Reshaping a nanobody against a sigma 70 region 4 protein

The target, an RNA polymerase sigma factor 70 region 4 type 2 domain-containing protein from a Planctomycetota bacterium: MLGSPILDHTAARTPSLDLRRGVRRDFAERLVERAKHLPEPDRYLIEGVFRDGRSIAELSAMWGEHPERGRSPKALRRRLHRLVDRLNSPRYLFVAEYRDRWAPTRRRVATACVLHGMSLREAAEALGTSLHTVRRHFDAVSEIVEAMRGGVVS

The starting nanobody: QVQLQESGGGLVQAGGSLRLSCAASGRTSWIIAMGWYRQAPGKERELVATISSGGSTNYADSVRGRFTIARDNAKNTVYLQMNSLNPEDTAVYYCNAAEGLPDLGISRDYWGQGTQVTVSS

The two are predicted to dock like this:
């Protein structure tokens, strides 16, 4: 069951802890929704923190020596910060929404590089294509994202 | 670390309008809300308007219907459109950004230096 909504029905209202809680909940819900495009280990980290309310220390202990998720608390915290930066970036949001409109190769490059965070070389290996092809499509996506940002005026 | 830069304050006659801007720079991905507070001489700082990263807005009753807060997510900039100004709106206006930290649930607030708004009769 979702938490209680903030009721806006009085003439004299001041900010409260409940306002901050609702705003924080909305932020967390958006990150969890966006995380559905991440590889499973990264999705589990976002969900563990923002959906399940677990601390980094709890997740580190729970995952222990897991080959994909097991990391020290410091490493998990650093990774969490990078993932939140990615999930909130204009490039991530654009690719997550728009990629289904692209031809298969560009879609796969954008997914690997932008959503999954692979280097161009890693993406080339994973997709079975040349570094030149990956770079070409990545640069094209980057130009499209910049054009969309430049087209948003006042 | 987040830096906030306000602009748009000044002197305006009663009934007039001003638009304040607040640009956030630095590590802004963790900002969950931005807003405006004001402090008149001899008074406590009070909330004027807030907007969450998801777009939800909240206004002080004294400005509801006259002020509008809006956000440009691409520029990490928040605007406060202030219409139908009266002398009671005279204050230093401060931009605020609230940051959510995952480990401890602690909100960290960042504040601008303030911009003076003076409404004359």
């Amino acid at each position: 069951m979702l938490g209680s909504p903030i009721l806006d029905h009085t003439a004299a209202r001041t900010p409260s802890l409940d306002l901050r809680r609702g705003v924080r909940r909305d932020f967390a819900e958006r990150l969890v929704e966006r995380a559905k495009h991440l590889p499973e280990p990264d999705r589990y980290l976002i969900e563990g923190v923002f959906r399940d309310g677990r601390s980094i220390a709890e997740l580190s202990a729970m995952w222990g020596e897991h080959p994909e998720r097991g990391r020290s608390p410091k490493a998990l915290r650093r990774r969490l910060h990078r993932l939140v930066d990615r999930l909130n970036s204009p490039r991530y949001l654009f690719v997550a929404e728009y990629r289904d409109r692209w031809a298969p190769t560009r879609r796969r490059v954008a997914t690997a590089c932008v959503l999954h965070g692979m280097s161009l070389r890693e993406a080339a290996e994973a997709l079975g294509t040349s570094l030149h092809t990956v770079r070409r499509h990545f640069d094209a996506v980057s130009e499209i994202v910049e054009a969309m940002r430049g087209g948003v005026v006042s | 670390q987040v830096q906030l830069q306000e602009s748009g304050g000044g002197l305006v006659q009663a009934g007039g309008s001003l638009r304040l801007s607040c640009a956030a720079s630095g590590r802004t991905s963790w900002i969950i809300a931005m807003g405006w507070y004001r402090q008149a001489p001899g008074k406590e700082r009070e909330l004027v308007a807030t907007i969450s990263s998801g777009g939800s807005t909240n206004y002080a009753d004294s400005v509801r219907g006259r002020f509008t807060i809006a956000r440009d997510n691409a520029k990490n900039t928040v605007y406060l459109q202030m219409n139908s100004l009266n002398p009671e709106d005279t204050a230093v206006y401060y931009c605020n950004a609230a940051e959510g930290l995952p480990d401890l649930g602690i909100s960290r607030d960042y504040w601008g230096q303030g911009t003076q708004v003076t409404v004359s009769s």

The site is mostly helical. The target offers greasy surface at L19, V23, F27, F50, L80 and V84, alongside the charged R20, R24, R30, R77 and D85. Numbering runs sequentially along each chain and follows no antibody scheme. All structures and binding effects here come from a prediction model, not from bench experiments. Each design is compared with the parent sequence, meaning the best so far, and every replacement is in the binder.

Design 1. W30Y/D103F changes a CDR1 tryptophan resting on target F50, L80, H81 and V84, and a CDR3 aspartate paired with target R77. Predicted binding is about the same, so the parent stays. In a shifted pose, Y30 hydrogen-bonds to H81 and keeps V84, while F103 meets V49 and F50. Binder L101 and L104 reach F50 and L80, perhaps making up for the smaller ring and lost salt bridge.

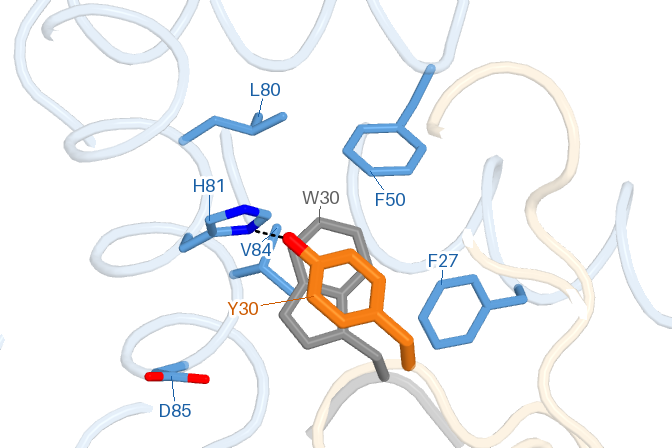
W30Y near target F50, L80, H81 and V84, with the old side chain gray, the new one orange and target residues blue. The close-ups each come from a single predicted structure, whose polar contacts are dashed; a bond that most other predictions lack is treated as absent in the text.

Design 2. W30K/I31P replaces the same tryptophan and its neighbor, which only grazes target F27. Predicted binding is much weaker, and the pair is dropped. The model cannot place this binder reliably. Lysine is a poor substitute for a ring on a greasy patch, and proline may distort CDR1; either could be responsible.

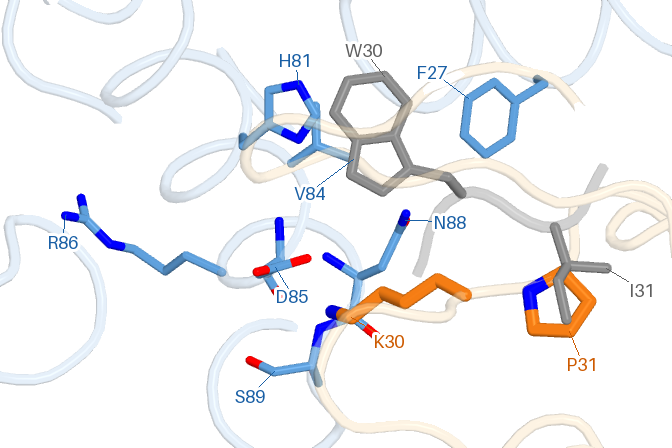
W30K/I31P laid onto the parent's pose, near target F27, H81, V84 and D85.

Design 3. In A33T/S107R, the CDR1 alanine brushes target V23 and the CDR3 serine hydrogen-bonds to target R24. Little changes in predicted binding, and the parent is retained. The binder adopts a different pose in which neither new residue holds a lasting contact, suggesting that the serine's hydrogen bond is dispensable.

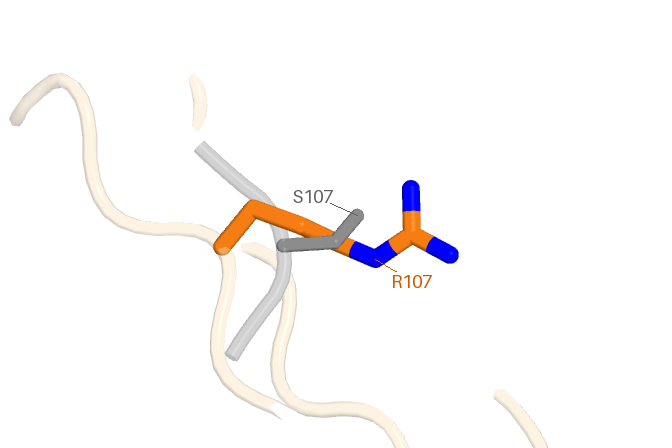
S107R, with the old binder laid onto the new pose and no target residue close enough to draw.

Design 4. Y59F/S107H pairs a CDR2 position that has no regular target contact with the serine bonded to target R24. Predicted binding holds level, so neither replacement is kept. F59 stays out of contact, while H107 lies against R24 and binder A74 against target R149 in a shifted pose. Packing seems to substitute evenly for the hydrogen bond.

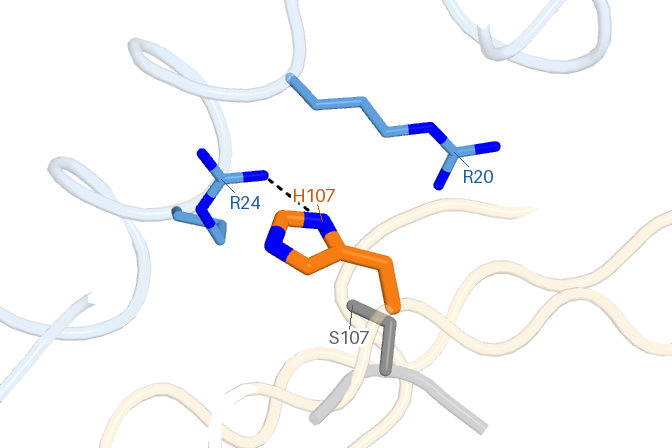
S107H beside target R20 and R24.

Design 5. S56P/D103G alters a CDR2 serine clear of the target and the aspartate paired with target R77. The result is weaker predicted binding, and the parent stands. No dependable pose emerges. Design 1 gave up the same salt bridge without harm, so I suspect loop shape, or glycine offering no packing in return.

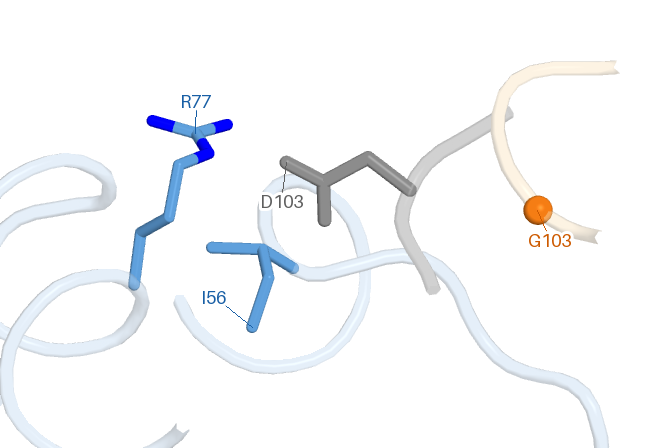
D103G laid onto the parent's pose, near target I56 and R77.

Design 6. I32D/S53D puts acids in place of the CDR1 isoleucine covering target V23, R24 and F27, and the CDR2 serine hydrogen-bonded to target R30. Predicted binding becomes far weaker, and the design is discarded. Its pose is uncertain, but burying a charge against valine and phenylalanine would plausibly be costly.

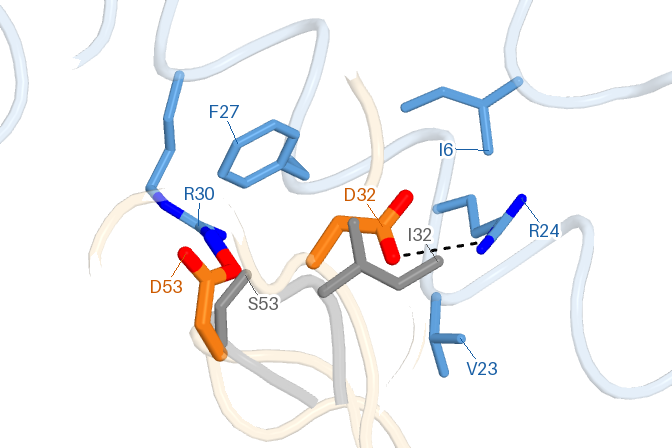
I32D/S53D near target V23, R24, F27 and R30.

Design 7. S29T/N58G changes a CDR1 serine that hydrogen-bonds to target D85 and, through the backbone, N88, plus a CDR2 asparagine lying on target L19. Predicted binding is weaker, leaving the parent in place. With no trustworthy pose, I cannot tell whether threonine's extra methyl or the missing asparagine side chain matters more.

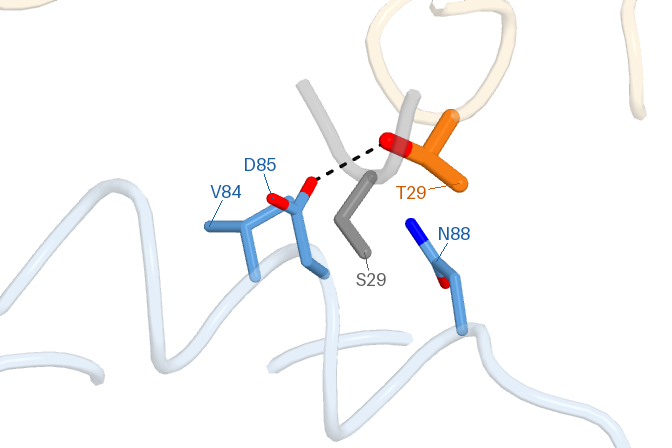
S29T beside target V84, D85 and N88.

Design 8. S53D/P102E revisits the serine bonded to target R30 and replaces a CDR3 proline sitting on target L80. Predicted binding is stronger, and this becomes the parent sequence. D53 forms a salt bridge with target R30 and packs against target F27, while E102 pairs with R77 and still covers L80. The pose shifts, bringing binder A98 onto R20 and binder L104 onto A28, with a backbone bond to R24. Both acids meet arginines, a likely reason for the gain, though the credit cannot be divided. This also points to I32D as the trouble in design 6.

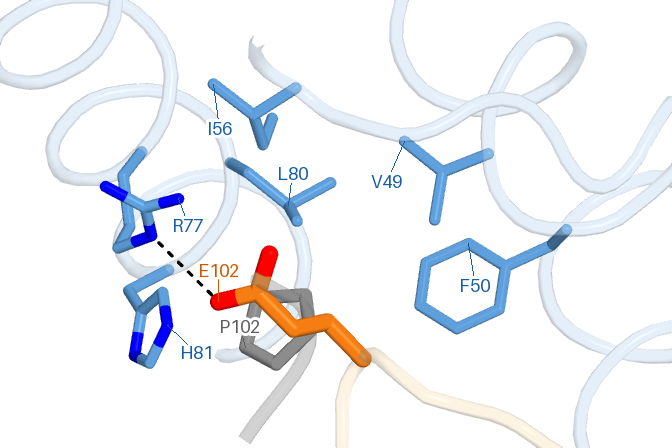
P102E among target F50, R77, L80 and H81.

Design 9. A98T/G105P changes two CDR3 residues, the alanine against target R20 and a glycine with a backbone hydrogen bond to target R24. Weaker predicted binding rules it out. T98 only skims R20 and P105 sits away from the target. As the pose moves, binder N96 loses its bond to R20 and binder L104 leaves A28 and F50. A stiffened or crowded loop may be to blame.

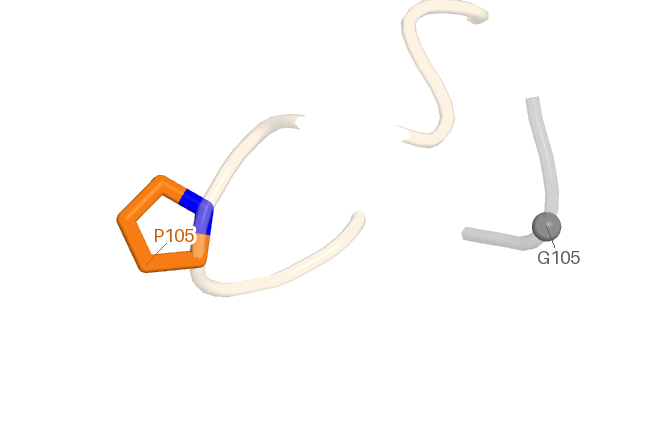
G105P, with the old binder laid onto the new pose and no target residue near enough to show.

Design 10. I31K/A98H replaces the isoleucine at the edge of target F27 and the alanine on target R20. Predicted binding is much weaker, so the parent stays. The complex is too uncertain to read. Lysine may be unwelcome near this arginine-rich surface, or histidine too bulky for the alanine's place.

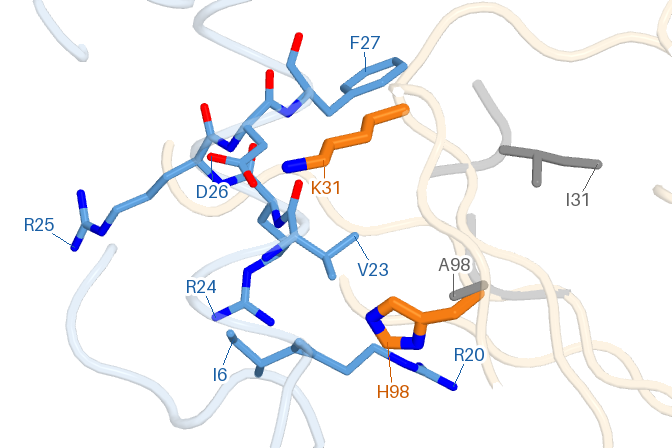
I31K/A98H laid onto the parent's pose, near target R20, V23, R24 and F27.

Design 11. I32Q/E102V alters the isoleucine on target V23, R24 and F27, and the glutamate engaging target R77 and L80. This gives far weaker predicted binding and is not kept. No clear pose forms, but the pair makes a hydrophobic contact polar and removes a salt-bridging charge, and both could hurt.

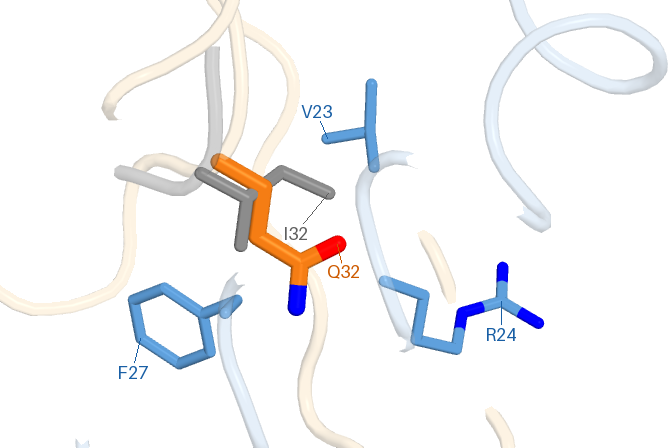
I32Q facing target V23, R24 and F27.

Design 12. R27N/S107H changes the CDR1 arginine lying against target H81 and a serine that now only brushes target R20 and R24. Predicted binding turns much weaker, and the parent remains. There is no reliable pose to inspect. Since H107 was tolerated in design 4, losing binder R27 is the likelier cause, although the parent differed then.

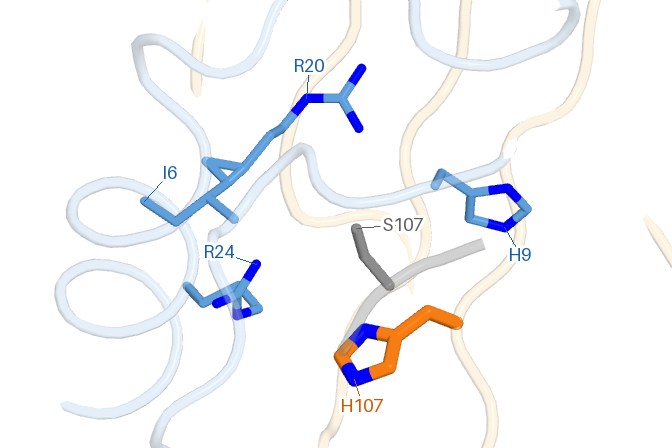
S107H laid onto the parent's pose, near target R20 and R24.

Design 13. I31R/D109Y replaces the isoleucine grazing target F27 and the CDR3 aspartate paired with target R20. The outcome is far weaker predicted binding, and both are dropped. The model settles on no pose. Adding a positive charge while removing a negative one probably suits this basic surface poorly.

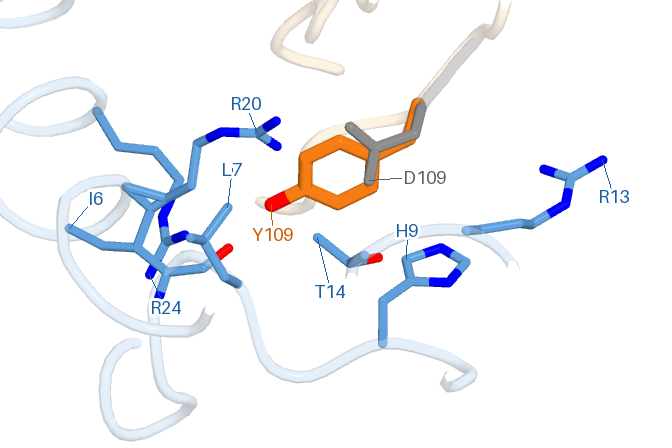
D109Y laid onto the parent's pose, near target R13, R20 and R24.

Design 14. G105S/S107I changes the glycine whose backbone bonds to target R24 and the serine just reaching target R20 and R24. Predicted binding comes out stronger, making this the new parent. S105 keeps the backbone bond, and I107 packs against both arginines. In the adjusted pose, binder L104 gains target R24 and F27, while binder A98 leaves R20. Arginine has a long aliphatic stem, and covering it plausibly helps, though neither replacement is tested alone.

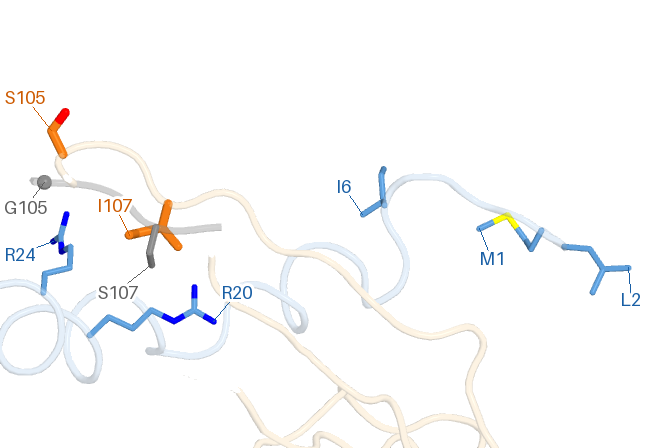
G105S/S107I near target I6, R20 and R24.

Design 15. I31P/D103L replaces two residues with only glancing contacts, the first with target F27 and the second with target V49 and F50. Predicted binding is much weaker, so the parent is unchanged. The pose is unresolved, and such light contacts do not explain the loss. Every replacement of binder I31 has come in a much weaker design, hinting that it supports the shape of CDR1.

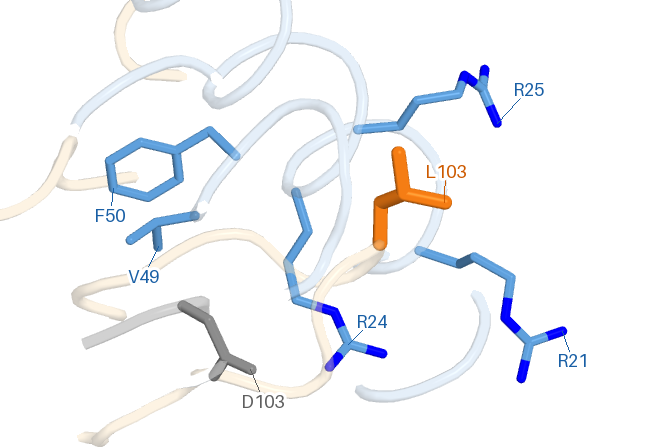
D103L laid onto the parent's pose, near target R24, V49 and F50.

Design 16. I32N/A98E changes the isoleucine on target V23, R24 and F27, and an alanine now at the fringe of target R20. Far weaker predicted binding means it is set aside. E98 does form a salt bridge with R20, but binder N96 loses its bond there. N32 keeps only V23 and F27, and binder L104 loses R24 and F27. The new ion pair apparently cannot repay those losses.

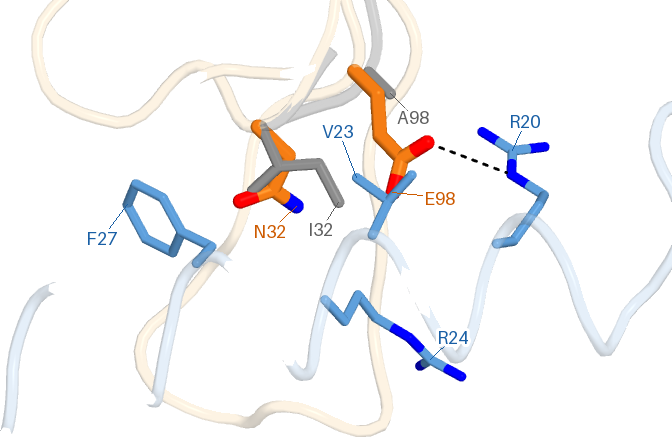
I32N/A98E beside target R20, V23, R24 and F27.

Design 17. I32T/L104F alters that isoleucine again, along with the CDR3 leucine that covers target R24, F27, A28 and F50 and bonds to R24 through the backbone. Predicted binding is much weaker, and the parent stays. F104 keeps the packing partners but not the backbone bond, T32 retains only F27, and binder N96 lets go of R20. The shifted pose adds packing on target L19 and R77, seemingly too little to offset poorer coverage of V23 and R24.

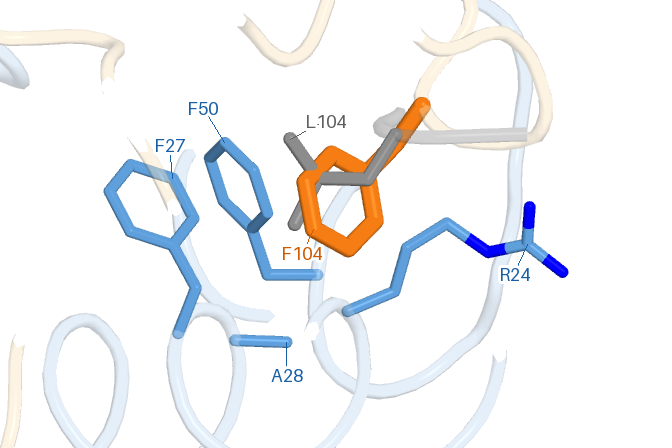
L104F among target R24, F27, A28 and F50.

Design 18. S56N/S105R replaces the CDR2 serine that has no lasting contact and the CDR3 serine backbone-bonded to target R24. Predicted binding is stronger, and both are kept. N56 just reaches target D26 and R105 makes no stable contact, so their own contacts do not explain the gain. The pose shifts: binder S29, W30 and A33 gain target V84, F27 and V23, respectively. Meanwhile binder W30 leaves L80, L104 leaves A28, and D53 loses its salt bridge to target R30. The benefit may come indirectly from reseating CDR1.

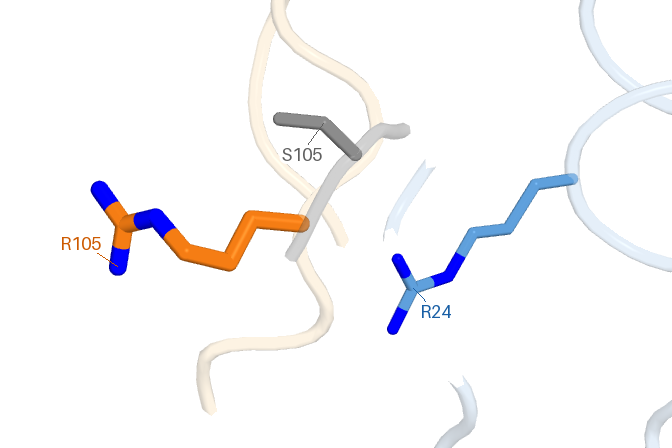
S105R near target R24.

Design 18 is the best overall, carrying S53D/S56N/P102E/G105R/S107I relative to the start. Its predicted binding is much stronger than the starting nanobody's, and its interface is modelled with confidence.

The final sequence: QVQLQESGGGLVQAGGSLRLSCAASGRTSWIIAMGWYRQAPGKERELVATISDGGNTNYADSVRGRFTIARDNAKNTVYLQMNSLNPEDTAVYYCNAAEGLEDLRIIRDYWGQGTQVTVSS

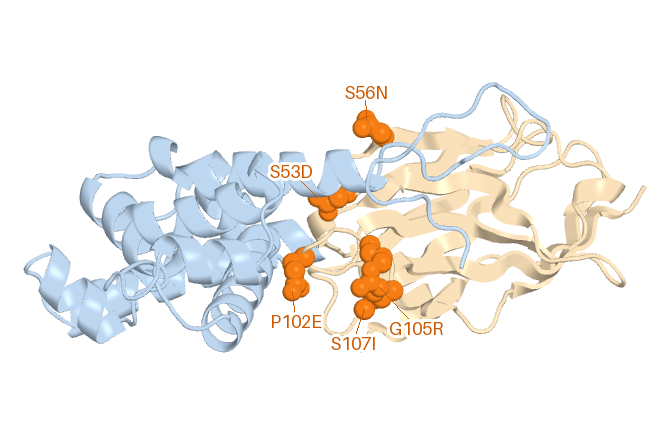
The whole final complex, with the target pale blue, the binder pale orange and side chains that differ from the start as orange spheres.

The predictions favor a hydrophobic center. Binder W30 covers target F27, F50, H81 and V84, binder I32 covers V23 and F27, and binder L104 covers R24, F27 and F50. An aromatic ring seems to suit position 30, and aliphatic side chains suit 32 and 104. Isoleucine at 107 also accompanies a predicted gain.

Around that center, they favor matched charges and hydrogen bonds. Binder E102 pairs with target R77, D109 with R20, and D53 with R34, although D53 also sits near the like-charged target D26. Binder R27 and S29 engage target D85, S52 bonds to D26, N96 bonds to R20, and N58 holds L19.

They disfavor polar residues at binder position 32, replacing I31, enlarging A98, and the prolines tried in the loops. Since every replacement came in a pair, these are patterns rather than isolated effects. Above all, the predictions favor adding salt bridges only where the hydrophobic packing survives.